# Reading a nanobody interface with TusB

The target is Acinetobacter sulfurtransferase complex subunit TusB: MTDKTLFLVQSDYSSAPQALSKLQKIYSPEDTIVLMGEAVLYFSVEWLKECASLYILRTDTELLIEKLPDFIDLIDYLKFADIILQFNRCIRLK

The starting binder is a 122-residue nanobody, numbered sequentially rather than by an antibody scheme: EVQLVESGGGVVQPGRSLRLSCAASGFTISDSYMHWVRQAPGKGLEWIGNIWDDGSTHYNPSLKSLVTISRDDSTNTLYLQMNSLRAEDTAIYYCARMKLLTPDDDTNGLYWGKGTLVTVSS

Backbone model:
């Protein structure tokens, strides 16, 4: 059994497509993804709909003018910290 | 080889301030996502706050006005400043490290200190 991995997508706007493409190749169904900063602007990328655990910080939604789809959970920092402390592995994609 | 050692705990009177230290060895704290977490008697873990590798800090909203997290990169030490201490702040205080991995790194990133006890009592 593979350990669960937490992925933090902290890419800037120009780098986010490459980071998401790499993530698509390595992510597993048990994994959790958090889109952060400017990467949140790519929330509509199609393959993300298949992720069971996909989060955006509420403070990062200030970059968005649209309502997020139901498959993305909005979280505050308290919940984010709770998530982080459940994982032994945390990969940051920039 | 990675070690986190908390210190500075003890018995303090309500209303006083206390600064806790977390001495890190085996890694550089500015390369990691560092946390303070506490556990009061008979309760679960309560996240206090963190400091990112870039130095930005975030706090539990219920504690934000009472605590400050800082670090000293030259001594590789993380700090928690606590003010206006109350009896409900009695807890074991832990620091925790989350190493932020790259995709080709398959090691574990989460490490915990041993904790330091703070008792707030008259």
């Amino acid at each position: 059994m593979t350990d669960k991995t937490l992925f933090l997508v902290q890419s800037d706007y120009s780098s986010a497509p490459q980071a998401l493409s790499k993530l698509q190749k390595i992510y597993s169904p048990e994994d959790t993804i958090v889109l952060m900063g400017e990467a949140v602007l790519y929330f509509s990328v199609e393959w993300l709909k298949e992720c069971a655990s996909l989060y955006i910080l509420r403070t990062d939604t200030e970059l968005l003018i649209e309502k997020l789809p139901d498959f993305i959970d909005l979280i505050d920092y308290l919940k984010f910290a709770d998530i982080i402390l459940q994982f032994n592995r945390c990969i940051r994609l920039k | 080889e990675v070690q986190l050692v908390e210190s500075g705990g003890g018995v303090v009177q309500p209303g006083r301030s206390l600064r806790l230290s977390c001495a890190a060895s085996g890694f550089t704290i500015s390369d990691s996502y560092m946390h303070w977490v506490r556990q009061a008697p008979g309760k679960g873990l309560e996240w206090i706050g963190n400091i990112w590798d870039d130095g930005s800090t975030h706090y539990n909203p219920s504690l934000k006005s009472l605590v400050t997290i800082s670090r000293d990169d030259s001594t590789n030490t993380l700090y928690l400043q606590m003010n206006s201490l109350r009896a409900e702040d009695t807890a074991i205080y832990y620091c925790a490290r989350m190493k932020l991995l790259t995709p080709d790194d398959d090691t574990n990133g989460l490490y915990w200190g041993k904790g330091t006890l703070v008792t707030v009592s008259s």

The site has two parts. The binder's CDR1, CDR2 and framework cover a helix bearing target Tyr77, Ile84 and Leu85. CDR3 runs alongside target Asn88 to Leu93, mostly a strand, and pairs with it through backbone hydrogen bonds.

All structures and binding outcomes here are computed, not measured. Each round is compared with the working design, the best variant so far.

## The helix and neighboring strand

Problem 1. Is the Y33T, D106Y, N108D variant worth synthesizing for tighter binding?

Solution. No, it is predicted to bind far worse. Binder Tyr33 originally hydrogen-bonds to target Tyr77 and rests against Ile84. Binder Asp106 has a backbone hydrogen bond with target Arg89, while binder Asn108 only grazes the surface. The variant cannot be placed reliably. Losing the aromatic ring may matter, but the edits are not tested separately.

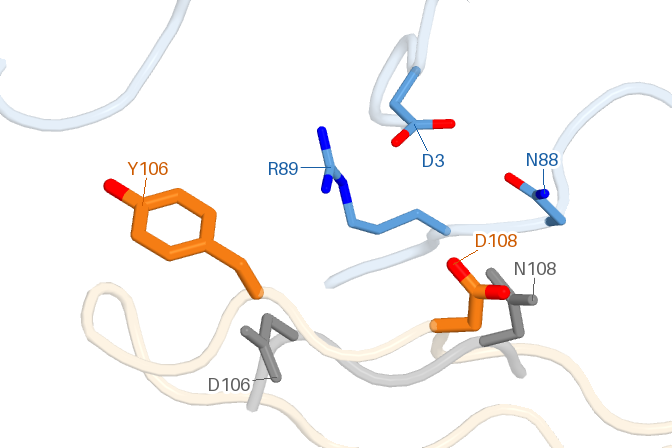
D106Y and N108D near target Asp3, Asn88 and Arg89, with old side chains gray, new ones orange and target residues blue. Only one of the repeated predictions is pictured each time, with dashes for its possible hydrogen bonds; the text follows the consensus of the predictions, so the two can differ.

Problem 2. Explain briefly how L100A changes binding.

Solution. It erodes predicted binding. Binder Leu100 lies against target Arg92, whereas alanine makes no lasting contact. The binder shifts, and its Trp52 loses a hydrogen bond to target Tyr77. Leucine's reach probably helps seat the loop.

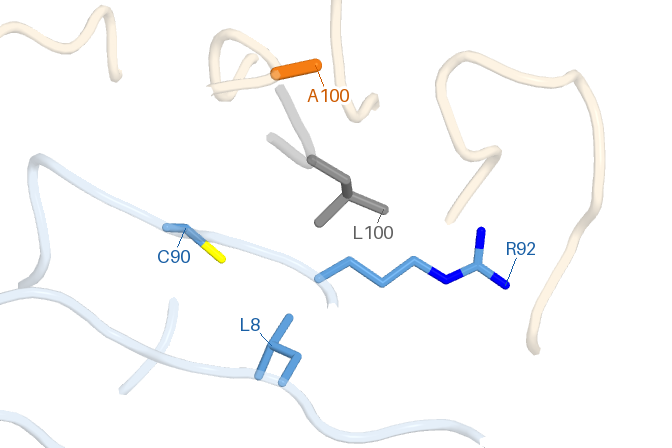
L100A beside target Leu8, Cys90 and Arg92.

Problem 3. Do L101I, P103I and L110Q together compromise recognition?

Solution. No, predicted recognition improves, and this becomes the working design. Binder Ile101 keeps the strand pairing but stops packing against target Cys90. Binder Ile103 touches target Lys22 and Leu93, as proline does, and exchanges Ile91 for Ile26. Binder Gln110 trades leucine's packing on target Leu85 and Phe87 for hydrogen bonds to the Ile84 and Phe87 backbone, a natural role for an amide. This round alone cannot assign the credit.

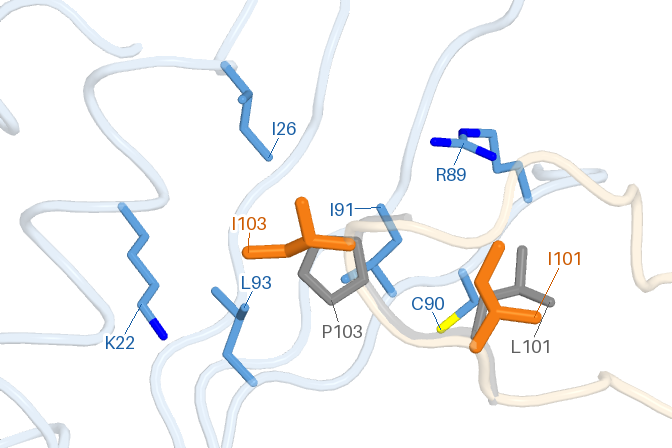
L101I and P103I among target Lys22, Ile26, Arg89, Cys90, Ile91 and Leu93.

## Around the helix

Problem 4. Compared with the working design, does the H35M, N50I, D106E version bind better?

Solution. No, predicted binding declines sharply. Binder residue 35 moves from target Leu85 to Ile84, binder residue 50 loses its hydrogen bond to target Tyr77, and binder Glu106 finds no stable partner. The pose shifts, also breaking the bond from binder Trp52 to that tyrosine. Poorer polar pairing there may contribute.

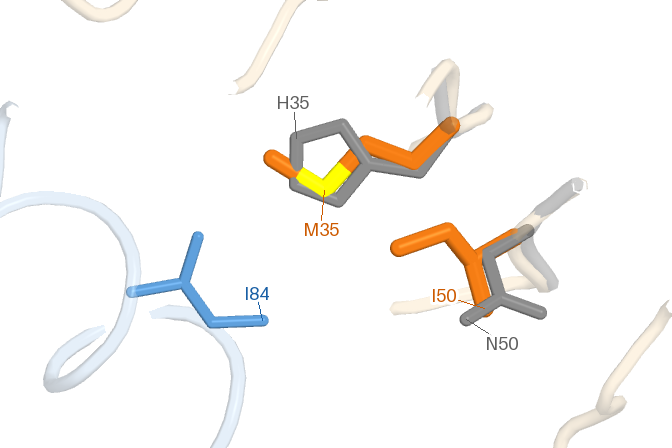
H35M and N50I near target Ile84, with the old binder laid onto the new pose.

Problem 5. Does Y33R confer improved recognition?

Solution. No, predicted recognition worsens greatly. Binder Tyr33 covers target Ile84, and with arginine no dependable complex emerges. A flexible, charged side chain probably suits this hydrophobic spot less than a ring does.

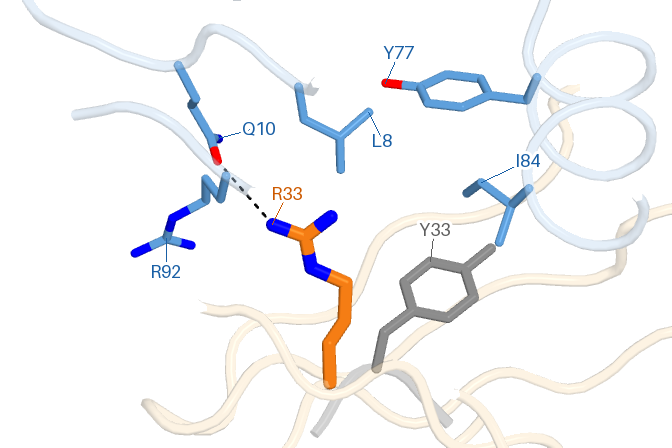
Y33R amid target Leu8, Gln10, Tyr77, Ile84 and Arg92.

Problem 6. State how Q110L alters the interaction.

Solution. The modelled interaction is greatly diminished, and the binder's placement becomes uncertain. Leucine's side chain cannot replace glutamine's hydrogen bonds to the backbone of target Ile84 and Phe87, suggesting that they matter. Yet the starting binder docks with Leu110, so the penalty may depend on the accompanying CDR3 residues.

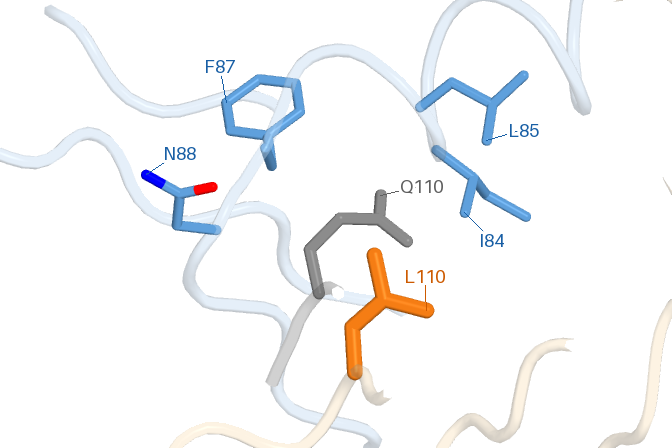
Q110L beside target Ile84, Leu85, Phe87 and Asn88.

## CDR3 along the strand

Problem 7. Is D106L worth synthesizing for tighter binding?

Solution. No, it is expected to bind far worse, with no trustworthy pose. Binder Asp106 only brushes target Arg89 in the working design, so direct contacts do not explain the loss.

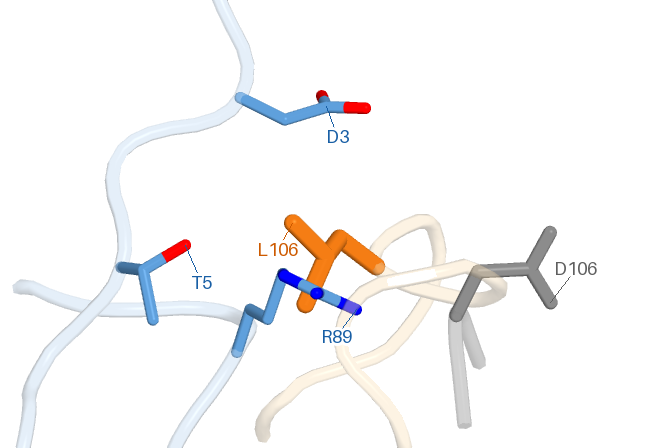
D106L near target Asp3, Thr5 and Arg89, with the variant laid onto the earlier design's pose.

Problem 8. Explain briefly how I103F changes binding.

Solution. It leaves predicted binding about as is, and the binder keeps Ile103. Phenylalanine retains contact with target Lys22, Ile26 and Leu93 and adds Leu23 and Ile91. This largely hydrophobic patch appears to accept extra bulk without rewarding it.

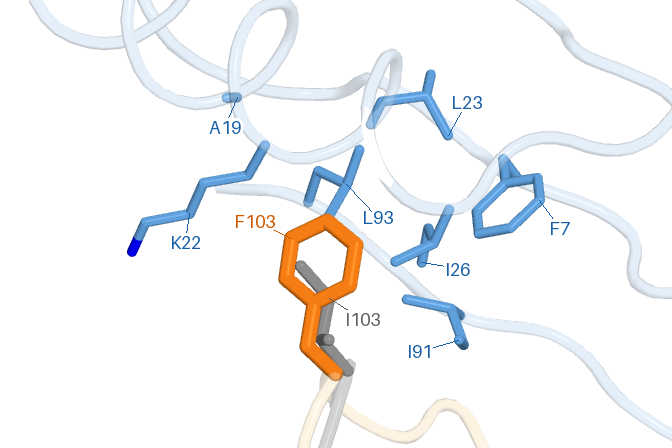
I103F among target Lys22, Leu23, Ile26, Ile91 and Leu93.

Problem 9. Do N50D, L100Y and D105F together compromise recognition?

Solution. Yes, predicted recognition is severely compromised. In the working design, Asn50 hydrogen-bonds to target Tyr77, Leu100 meets target Cys90 and Arg92, and Asp105 makes a backbone hydrogen bond with target Arg89. The variant has no reliable arrangement, so the effects of altered charge and added bulk cannot be separated.

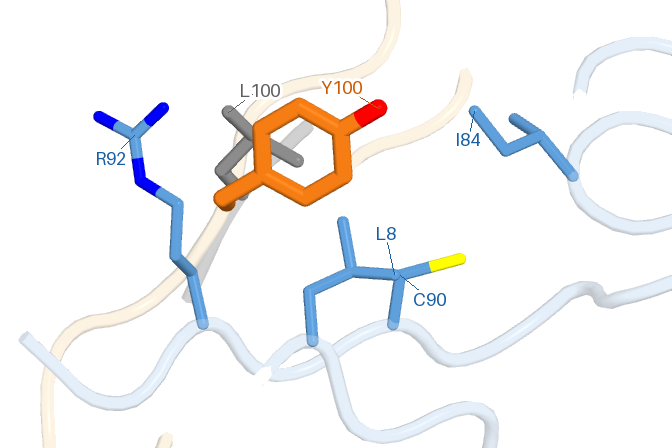
L100Y near target Leu8, Ile84, Cys90 and Arg92.

Problem 10. Compared with the working design, does the I101L version bind better?

Solution. Yes, predicted binding improves, and Leu101 rejoins the working design alongside Ile103 and Gln110. Both isomers pair with the backbone of target Cys90 and Arg92, but leucine also packs against Cys90. Branching farther from the backbone probably fits this strand better. The gain comes although binder Asn50 and His58 lose their hydrogen bonds to target Tyr77.

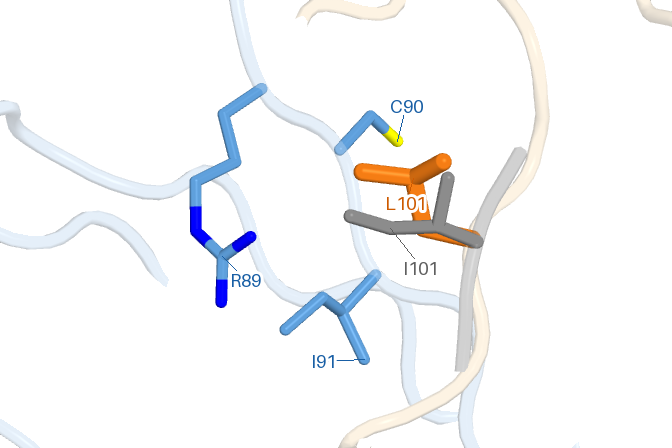
I101L against target Arg89, Cys90 and Ile91.

Problem 11. Do K99L, L101I and D105E confer improved recognition?

Solution. No, predicted recognition is much worse. Binder residue 101 loses its packing on target Arg89 and Cys90 and its backbone bond to Cys90. Binder residue 105 lets go of target Arg89, while binder residue 99 stays marginal. Weaker strand pairing is a plausible cause, and round 10 suggests that L101I contributes.

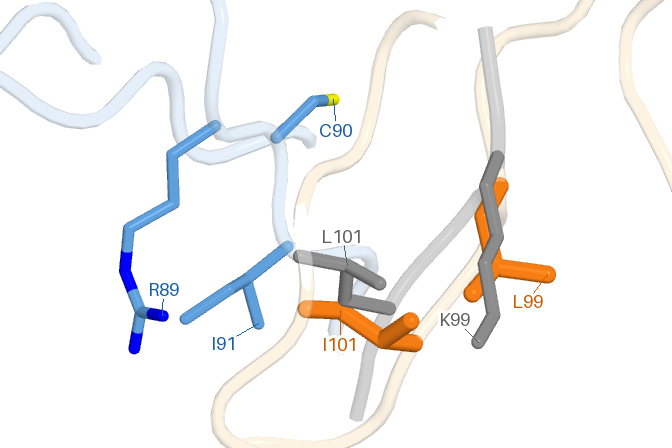
L101I and K99L beside target Arg89, Cys90 and Ile91.

Problem 12. State how L101F, D106Q and T107D alter the interaction.

Solution. The computed interaction is diminished. Binder Phe101 preserves the backbone pairing but loses leucine's contact with target Arg89, which binder residues 106 and 107 only skim before and after. The ring may fit less well, though any of the edits could be responsible.

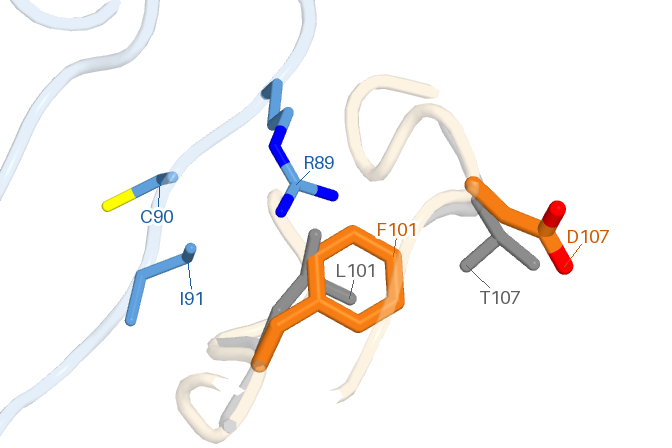
L101F and T107D near target Arg89, Cys90 and Ile91.

## Between strand and helix

Problem 13. Is the M98F, D105Q, T107N variant worth synthesizing for tighter binding?

Solution. No, predicted binding is far weaker, and no clear pose emerges. In the working design, Met98 bridges target Ile84 and Cys90, while binder Asp105 bonds to target Arg89 and binder Thr107 hardly reaches it. A rigid ring might crowd methionine's space, but that edit is not isolated.

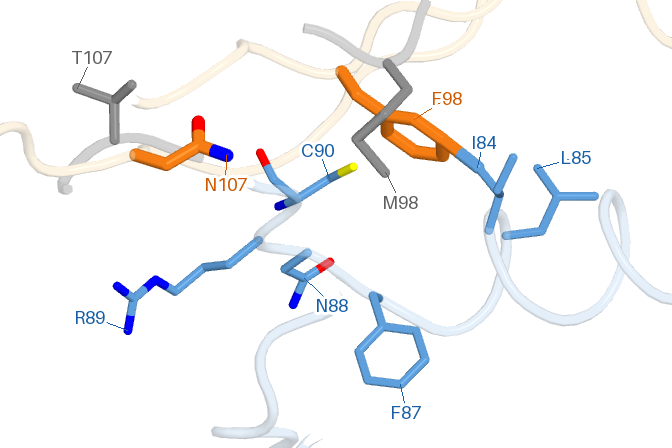
M98F and T107N near target Ile84, Phe87, Arg89 and Cys90.

Problem 14. Explain briefly how M98V changes binding.

Solution. It strongly erodes predicted binding. Valine still touches target Ile84 and Cys90. At target Leu85, binder Trp112 loses its packing while binder Gln110 gains a hydrogen bond to the backbone. These modest changes hardly explain so large a drop, though methionine's length and flexibility may matter.

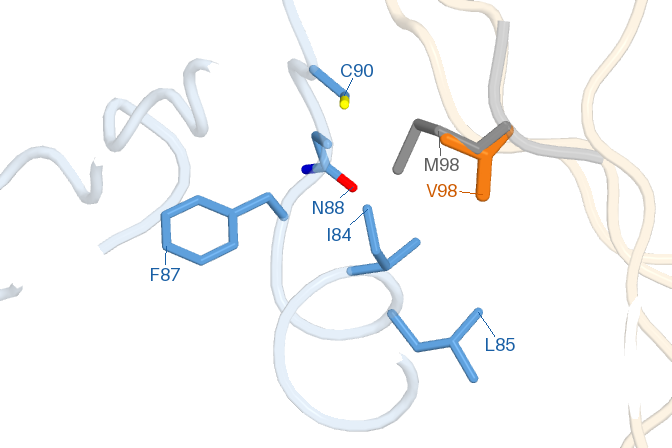
M98V among target Ile84, Leu85, Phe87, Asn88 and Cys90.

## The helix face

Problem 15. Does H58A compromise recognition?

Solution. Yes, predicted recognition suffers badly, leaving the binding orientation unresolved. Binder His58 leans on target Tyr77, and alanine is probably too small to replace that ring.

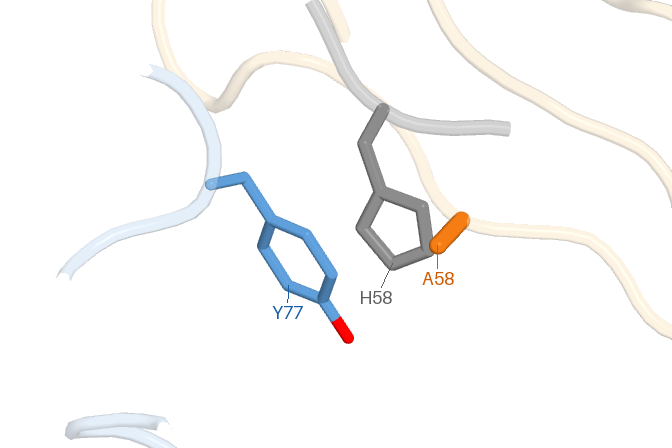
H58A beside target Tyr77.

Problem 16. Compared with the working design, does the H35W version bind better?

Solution. No, predicted binding is on a par, so the binder keeps His35. Tryptophan retains the contact with target Leu85 and reaches Ile84, but binder Met98 loses its own contact there. The two changes may cancel.

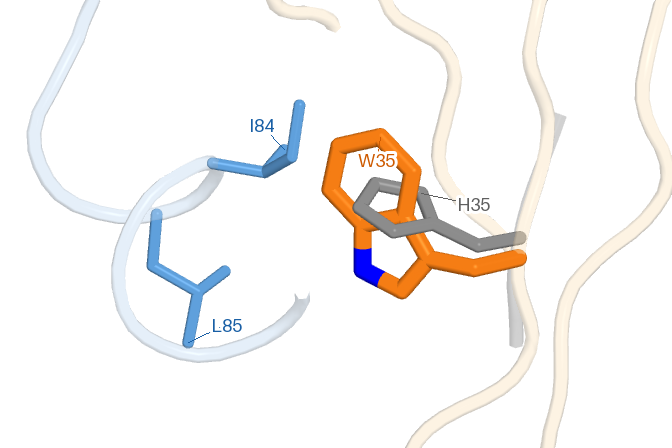
H35W against target Ile84 and Leu85.

## What TusB wants from a binder

The best design overall carries P103I and L110Q and is predicted to bind far better than the start: EVQLVESGGGVVQPGRSLRLSCAASGFTISDSYMHWVRQAPGKGLEWIGNIWDDGSTHYNPSLKSLVTISRDDSTNTLYLQMNSLRAEDTAIYYCARMKLLTIDDDTNGQYWGKGTLVTVSS

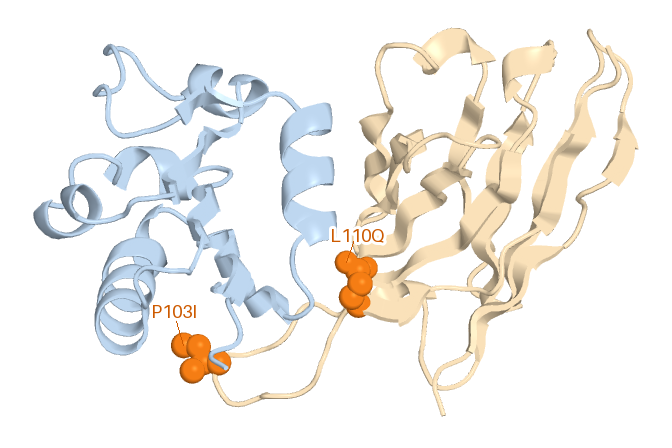
The final complex, with the target pale blue, the binder pale orange and the side chains changed by P103I and L110Q as orange spheres.

Along the strand, the predictions favor a CDR3 that pairs with the target backbone and adds hydrophobic packing. Binder position 100 does better with leucine than alanine, 101 prefers leucine to isoleucine, and 103 accepts isoleucine or phenylalanine. Where the helix ends, they favor flexible methionine at binder position 98 and glutamine at 110, whose amide bonds to the target backbone.

On the helix, the favored binder keeps its rings: Tyr33 against target Ile84, His58 and the unedited Trp47 and Trp52 around target Tyr77, and histidine or tryptophan at 35 against target Leu85. The predictions discourage shrinking binder residues 58, 98 or 100, placing arginine at 33, and putting leucine at 106 or 110. Extra contacts alone do not ensure better predicted binding.